User: The target is the putative pre-16S rRNA nuclease from Hahella chejuensis: MATVVGFDFGLKRFGAAVGQSVSMTASPLKEIPAQDGIPRWEAIEALLEEWKPALVIVGEPLNMDGSVSEMALRARKFARRLHGRYNLRVEMADERLTSSEAKSMVRERYGQRDFGRFAVDSIAAVFIVESWLEAHADNLDAFLHPPRKQGKSNDIID

The starting binder is a nanobody, numbered sequentially along its chain: QVQLVESGGGLVQPGGSLRLSCVASGFTFSTFTMNWFRQAPGKEREFVAGVSSALGYTYYADSVKGRFTVSRDDAKNTVYLQMNSLKPEDTGVYYCKRTKNRFNPPLWGQGTQVTVSS

Modelled complex:
């Protein structure tokens, strides 16, 4: 069993959620203030110290055709900073939605589960974590080990 | 057409090596975590190794740690499995898998046979 933390990357604020690998569910956390996609790192540190996650998940806002958007590149940069600062395993999760679709989906989940005191961005982070856990259910234990990069490069895109 | 095609399997003696390849087509390969699974006769398909999309982390089943190395080359839409120090218990059909996401179901290749015997 392991604790997982997820972020919904944003320019002005990040949504945050915490999940458990055994239950395959997540709960919203207080959002993290940001300025031009750079979060208050003190708030990130406090969250990580409280929950001590084995894994962090960051939403990747790909273009609708699946290609890497400018915002997805920024989300990946945030993920690399998390790894560099805290030696955490950080995985990306597909977050391809229009603003309208994202709000609709969050409203549907919000109406089914009582998240009433949390910002929409943190409810979106719940979706990110739960979707990632479902997608990796058949090999989840493999992600609970310390991070290891392939031997040729930190960047596979070559 | 969306597909995964494995190659590189074969017959090898214990202690030998094989390198498997999986070539992907029809989708944006670089954004998916890619996994290798294997299935021995009469057994369920089991995870072997995987490599994440953005940060390139590698993952291994305990049974193959230290012997197998997974890697990817996004420019060639290819994921590799280098298998060293092969044992008879590594025998099986090896499958490449693209992990599901919100818009795409999981995708499996057709598999490549690996046989380790004297």
């Amino acid at each position: 069993m392991a604790t997982v933390v997820g972020f919904d990357f944003g320019l002005k604020r990040f949504g945050a959620a915490v999940g458990q690998s055994v239950s395959m569910t997540a709960s919203p956390l207080k959002e993290i203030p940001a300025q031009d996609g750079i979060p208050r790192w003190e708030a990130i540190e406090a969250l990580l110290e409280e929950w001590k996650p084995a894994l962090v998940i960051v939403g990747e806002p790909l273009n609708m055709d699946g290609s890497v958007s400018e915002m997805a590149l920024r989300a990946r940069k945030f993920a690399r900073r998390l790894h560099g600062r805290y030696n955490l395993r950080v995985e990306m999760a597909d977050e391809r939605l229009t603003s309208s679709e994202a709000k609709s989906m969050v409203r549907e989940r919000y109406g089914q589960r009582d998240f009433g005191r949390f910002a929409v961005d943190s409810i979106a982070a719940v979706f990110i974590v739960e979707s990632w856990l479902e997608a990796h259910a058949d090999n989840l234990d493999a992600f609970l080990h310390p991070p290891r990069k392939q031997g040729k490069s930190n960047d596979i895109i070559d | 057409q969306v597909q995964l095609v494995e190659s590189g399997g074969g017959l090898v003696q214990p202690g030998g090596s094989l390198r498997l390849s999986c070539v992907a087509s029809g989708f944006t390969f670089s954004t998916f975590t890619m996994n290798w699974f294997r299935q021995a006769p009469g057994k369920e398909r089991e995870f072997v190794a995987g490599v994440s999309s953005a940060l390139g982390y590698t993952y291994y089943a305990d049974s193959v740690k230290g012997r197998f190395t997974v890697s990817r080359d996004d420019a060639k839409n290819t994921v590799y499995l280098q298998m060293n120090s092969l044992k008879p218990e590594d025998t099986g059909v090896y499958y490449c898998k693209r992990t599901k996401n919100r818009f795409n179901p999981p995708l499996w290749g057709q598999g490549t046979q690996v046989t380790v015997s004297s």

Model: None of these binders has been made or tested, so every structure and binding effect here is a prediction.

User: What does S52R, in the binder's CDR2, do?

Model: It is predicted to diminish binding sharply. S52 only grazes target E91, and with arginine there is no reliable pose. The long side chain may not fit where serine does, despite a charge that suits glutamate. The starting sequence remains the working design.

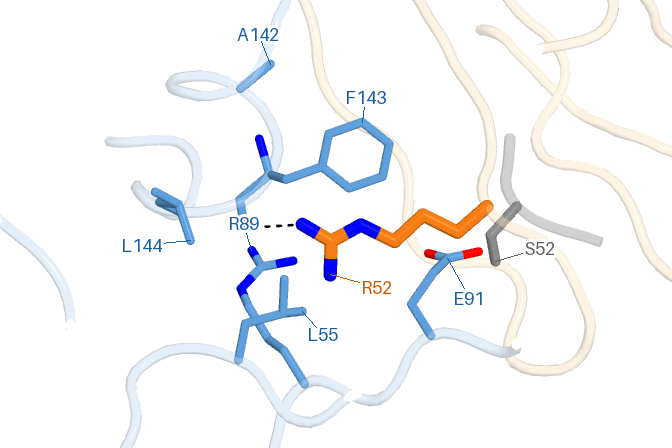
Binder S52R near target R89, E91 and F143, with the old side chain gray, the new one orange and target residues blue. Only one of the repeated predictions is pictured each time, with dashes for its possible hydrogen bonds; the text follows the consensus of the predictions, so the two can differ.

User: How about Y57R with Y59E, both in CDR2?

Model: The pair is predicted to diminish binding greatly and is dropped. Y57 hydrogen-bonds to target H83 and lies against R89 and V90, while Y59 rests on target R89, A142 and F143. Charged side chains plausibly suit these partly nonpolar surfaces less than rings do, but the mutant's pose is too uncertain to tell.

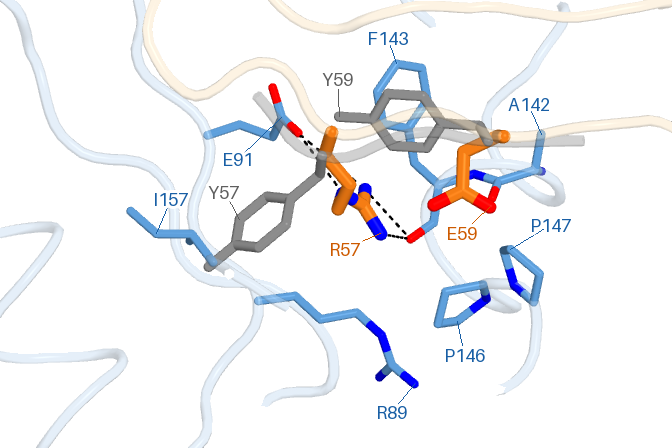
Y57R and Y59E near target R89, E91, A142 and F143.

User: And S52Q with G56P?

Model: Again, the mutant is predicted to diminish binding steeply, and it is discarded. No dependable pose emerges. G56 makes a backbone hydrogen bond with target Q150, and proline both restricts the backbone and lacks an amide hydrogen. Glutamine also adds bulk at 52, so either replacement could be responsible.

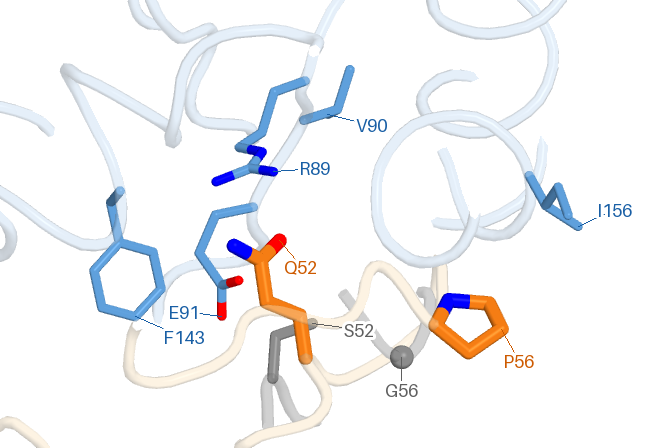
S52Q and G56P near target R89, V90 and E91.

User: What comes of Y57I with T58Y?

Model: Together they are predicted to diminish binding severely, so neither stays. Isoleucine cannot make Y57's hydrogen bond to target H83, and tyrosine adds a large ring where T58 bonds to the backbone of target R148. Without a trustworthy pose, the cause remains open.

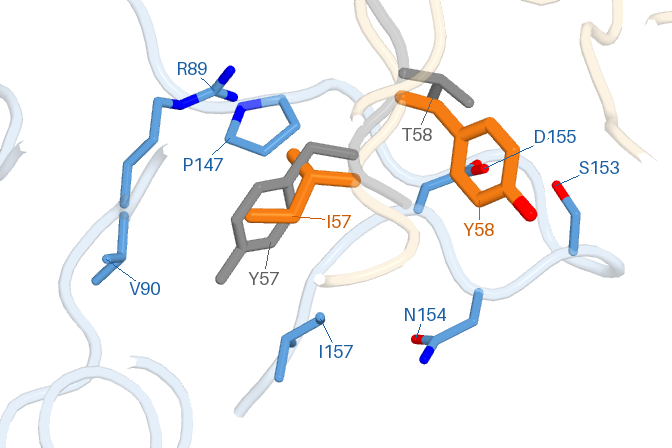
Y57I and T58Y near target R89, V90 and P147.

User: What about T31R in CDR1 with F103P in CDR3?

Model: This mutant is predicted to diminish binding by a wide margin and is set aside. T31 sits against target L62, and F103 against target M64 and R96. A charge beside leucine or a proline stiffening CDR3 could be costly, though the model finds no convincing placement to examine.

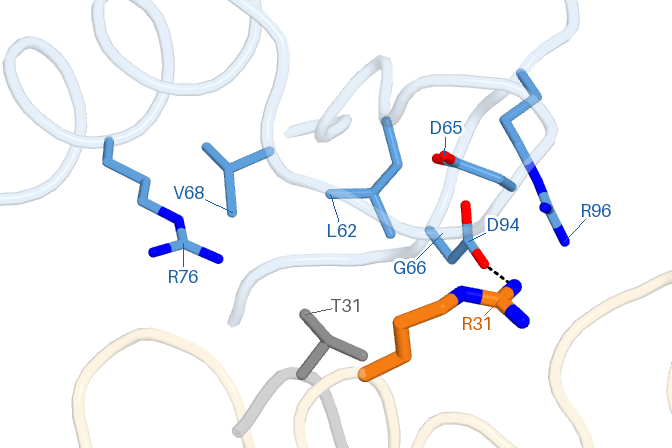
T31R near target L62, D65 and G66.

User: And T58K alone?

Model: It is predicted to leave binding about the same and is not adopted. The hydrogen bonds to target R148 disappear, and lysine merely brushes target R89, Q150 and I157. Those bonds to the target's tail therefore seem to contribute little.

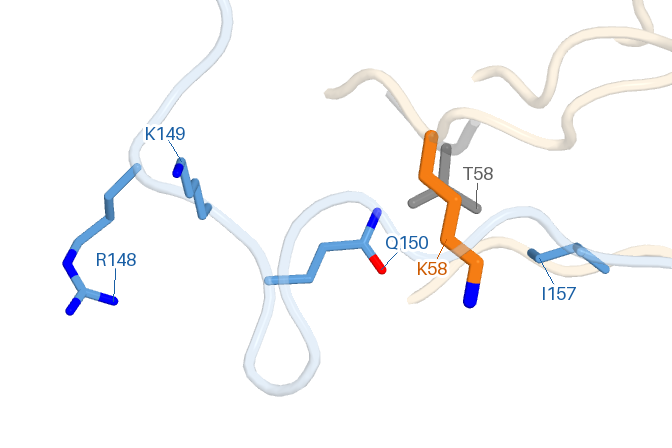
T58K near target R148, K149, Q150 and I157.

User: What happens with N101Y and F103R in CDR3?

Model: They are predicted to diminish binding heavily, leaving the working design unchanged. N101 hydrogen-bonds to target D94, an arrangement a bulky tyrosine may not reproduce, and position 103 gives up its ring against target M64 and R96. The pose is unreliable, and the two effects cannot be separated.

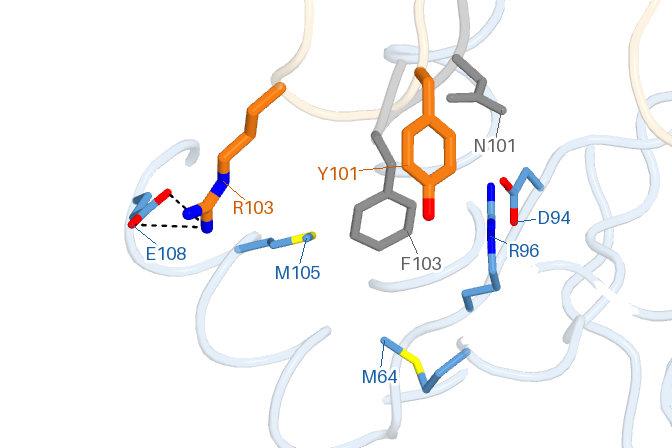
N101Y and F103R near target M64, D94 and R96.

User: What does S53Y do in CDR2?

Model: It is predicted to boost binding. Serine has no consistent target contact, whereas tyrosine lies against target E60, M92, A93 and D94 and hydrogen-bonds to E60 and the D94 backbone. A ring with a polar tip seems well matched to this mixed surface. The binder shifts, bringing its N35 and F37 onto target N139 and pulling its N101 off target D94. S53Y joins the working design.

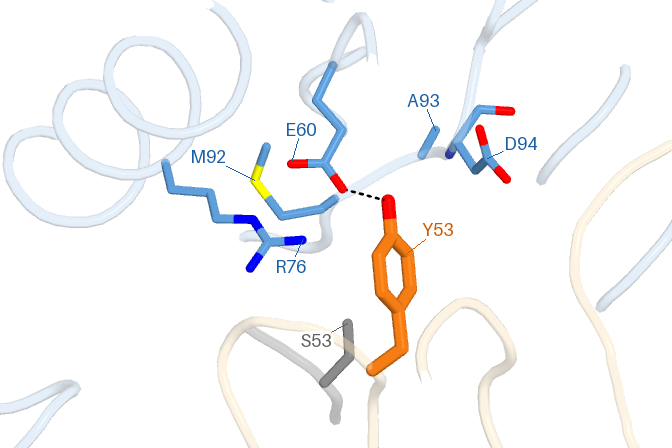
S53Y near target E60, M92, A93 and D94.

User: How does nearby L55G fare?

Model: This replacement is predicted to diminish binding and is not kept. L55 rests on target M92, and glycine has no side chain to continue that contact. The pose moves, and binder A54 leaves target R76. Leucine probably helps seat the loop through nonpolar packing.

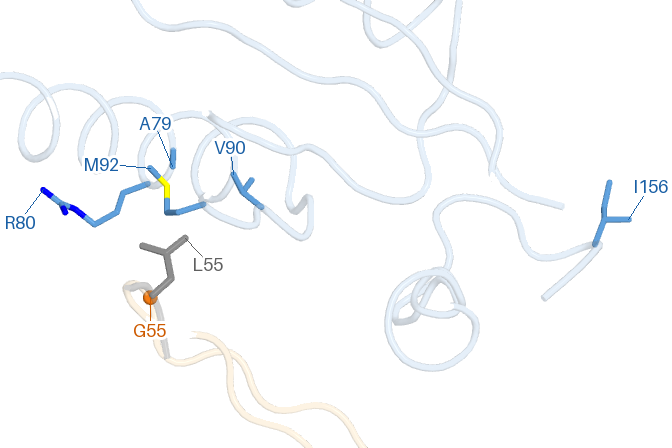
Binder L55G near target A79, R80, V90 and M92.

User: And G56Y with K100Y?

Model: The combination is predicted to diminish binding strongly, so both are dropped. Y56 engages target Q150 more closely than glycine does. In CDR3, Y100 touches target A135 but gives up lysine's salt bridge with target D94. The binder also shifts, losing its contacts with target G66 and N139 through T31, N35 and F37. The lost charge may matter, but neither replacement is isolated.

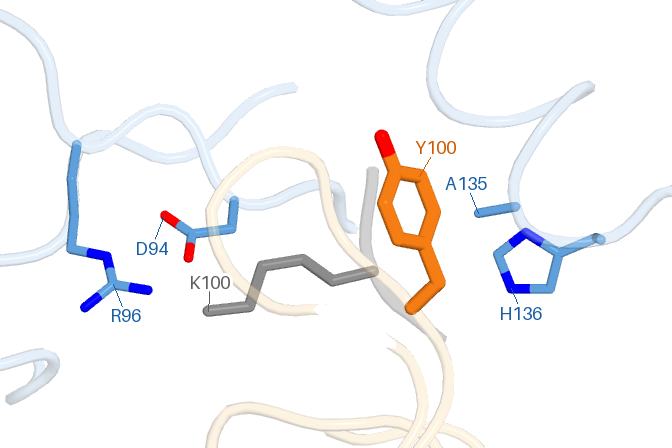
K100Y near target D94, R96, A135 and H136.

User: What about A54Y in CDR2?

Model: It is predicted to diminish binding markedly and is rejected. Tyrosine keeps alanine's contacts with target R76 and M92 and adds a hydrogen bond to R80. However, binder L55 loses target M92, T31 loses target G66, and F37 loses target N139. The larger ring may prop the binder away from the surface.

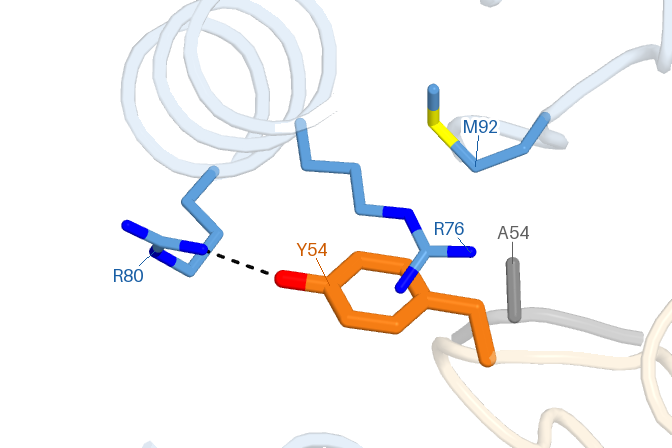
A54Y near target R76, R80 and M92.

User: What do R102I and F103R do together in CDR3?

Model: They are predicted to boost binding. R102 forms a salt bridge with target E134 but sits close to the like-charged target R109; I102 instead settles against target D94, E95, R96 and L97. F103, by now resting on target M105 and F127, becomes an arginine that pairs with target E101 and hydrogen-bonds to the R96 backbone. Binder N101 also regains target D94.

Swapping the order of charged and nonpolar residues appears to suit this patch. F103R also occurs in the earlier, unfavorable mutant with N101Y, so its context seems to matter. Both replacements enter the working design.

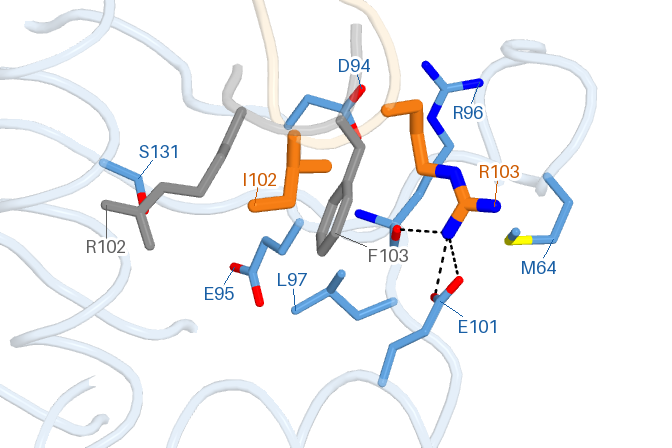
R102I and F103R near target R96, L97 and E101, with the old binder laid onto the new pose.

User: How about Y57I with K100H?

Model: These are predicted to diminish binding substantially, and neither is retained. I57 loses tyrosine's hydrogen bond to target H83 and hardly reaches V90. H100 stays on target A135 but lacks the salt bridge that K100 now makes with target E134, plausibly because histidine is shorter and mostly neutral. Binder S52 also loses its hydrogen bond to target E91. Either replacement could account for the decline.

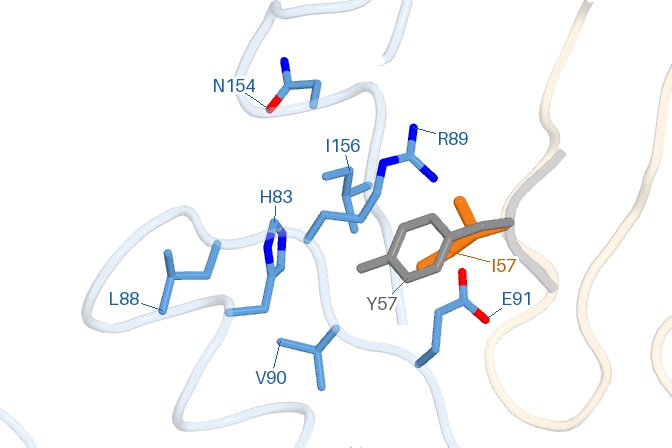
Y57I near target H83, R89, V90 and E91.

User: And Y57S with P105G in CDR3?

Model: This mutant is predicted to boost binding, and it becomes the working design. The contacts do not explain why: S57 gives up the bond to target H83 and only skims V90 and E91, while neither residue at binder position 105 has a lasting target contact. Glycine might let CDR3 relax, but the credit belongs to the pair. The ring at 57 appears dispensable in this setting.

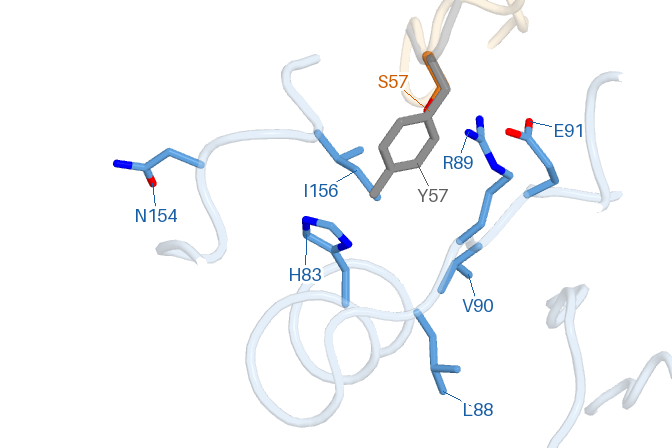
Y57S near target H83, R89, V90 and E91.

User: What follows from Y59P with I102T?

Model: The two are predicted to diminish binding and are left out. P59 still touches target A142 and F143 but loses R89 and the hydrogen bond to E91, which binder S57 now bonds to instead. T102 keeps only target F127, letting go of D94, R96 and L97. Both cover less of the target, which probably explains the loss, though their shares are unknown.

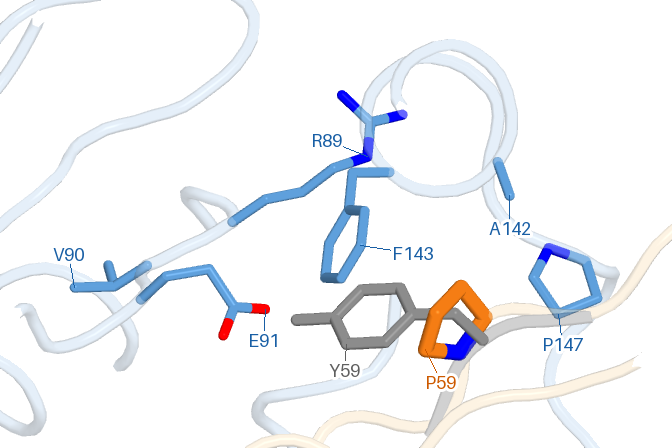
Y59P near target R89, E91, A142 and F143.

User: What does R103W do?

Model: It is predicted to diminish binding, so arginine stays. Tryptophan preserves the hydrogen bond to the backbone of target R96 and adds contact with L97, but cannot form the salt bridge with E101. Binder T99 also leaves target A135 and H136, and I102 leaves target D94. Charge seems more useful here than extra ring surface.

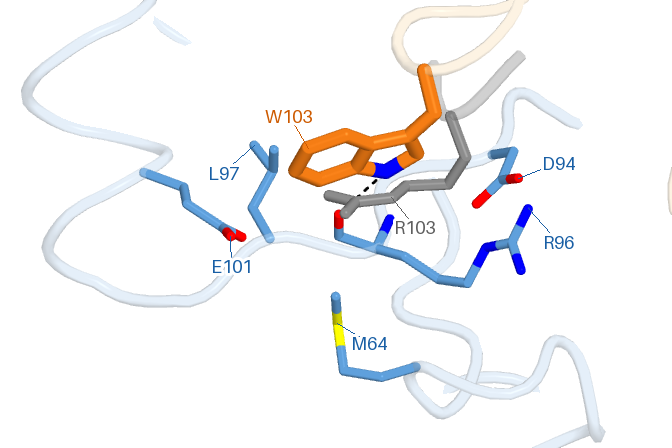
R103W near target R96, L97 and E101.

User: And N101F?

Model: Phenylalanine is predicted to diminish binding and is not carried forward. It lies against target D94 and R96 but cannot replace asparagine's hydrogen bond to D94. Although binder T31 gains a bond to target R96, T99 and I102 lose the same contacts as with R103W. A small polar side chain appears to fit better, consistent with the earlier mutant containing N101Y.

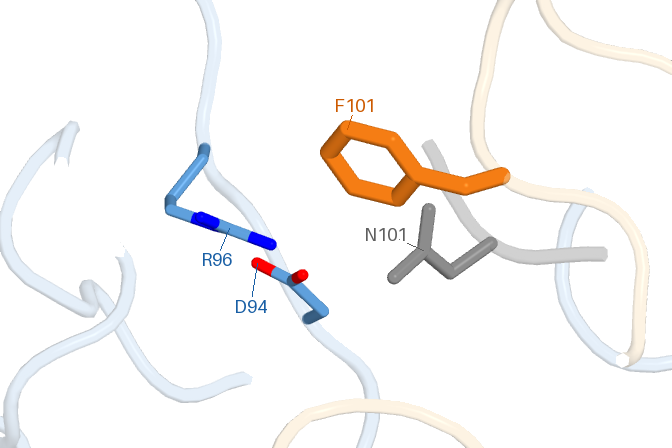
N101F near target D94 and R96.

User: Which design comes out best, and what does this target want from a binder?

Model: The best combines S53Y, Y57S, R102I, F103R and P105G. These are predicted to boost binding greatly over the start, with a confidently modelled interface.

Its sequence is: QVQLVESGGGLVQPGGSLRLSCVASGFTFSTFTMNWFRQAPGKEREFVAGVSYALGSTYYADSVKGRFTVSRDDAKNTVYLQMNSLKPEDTGVYYCKRTKNIRNGPLWGQGTQVTVSS

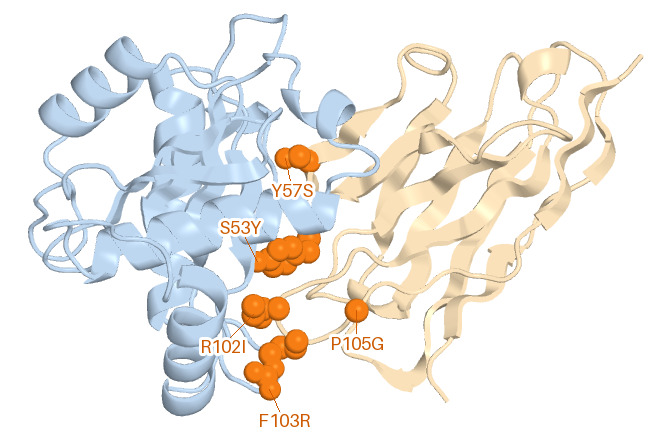
The whole final complex, with the target pale blue, the binder pale orange and side chains that differ from the start as orange spheres.

In CDR2, the predictions favor a ring with a hydrogen-bonding tip at 53, reaching target E60, M92 and the D94 backbone. Beside it, they favor a small residue at 54 and a nonpolar one at 55, both against target M92. S52 and Y59 hydrogen-bond to target E91, and Y59 also covers target A142 and F143.

In CDR3, they favor a small polar residue at 101 for target D94, a branched nonpolar one at 102 for target L97 and F127, and a positive one at 103 for target E101. Binder K97 and K100 pair with target D138 and E134, while T99 rests on target A135 and H136. Binder T31, F37 and F47 add packing, though the preferences of these supporting positions are not isolated.

The predictions argue against bulky side chains at binder positions 52, 54 and 101, against stripping the side chain from 55, and against trading R103's charge for a ring. Replacing K100 or introducing prolines also looks unfavorable, although that evidence comes only from paired replacements.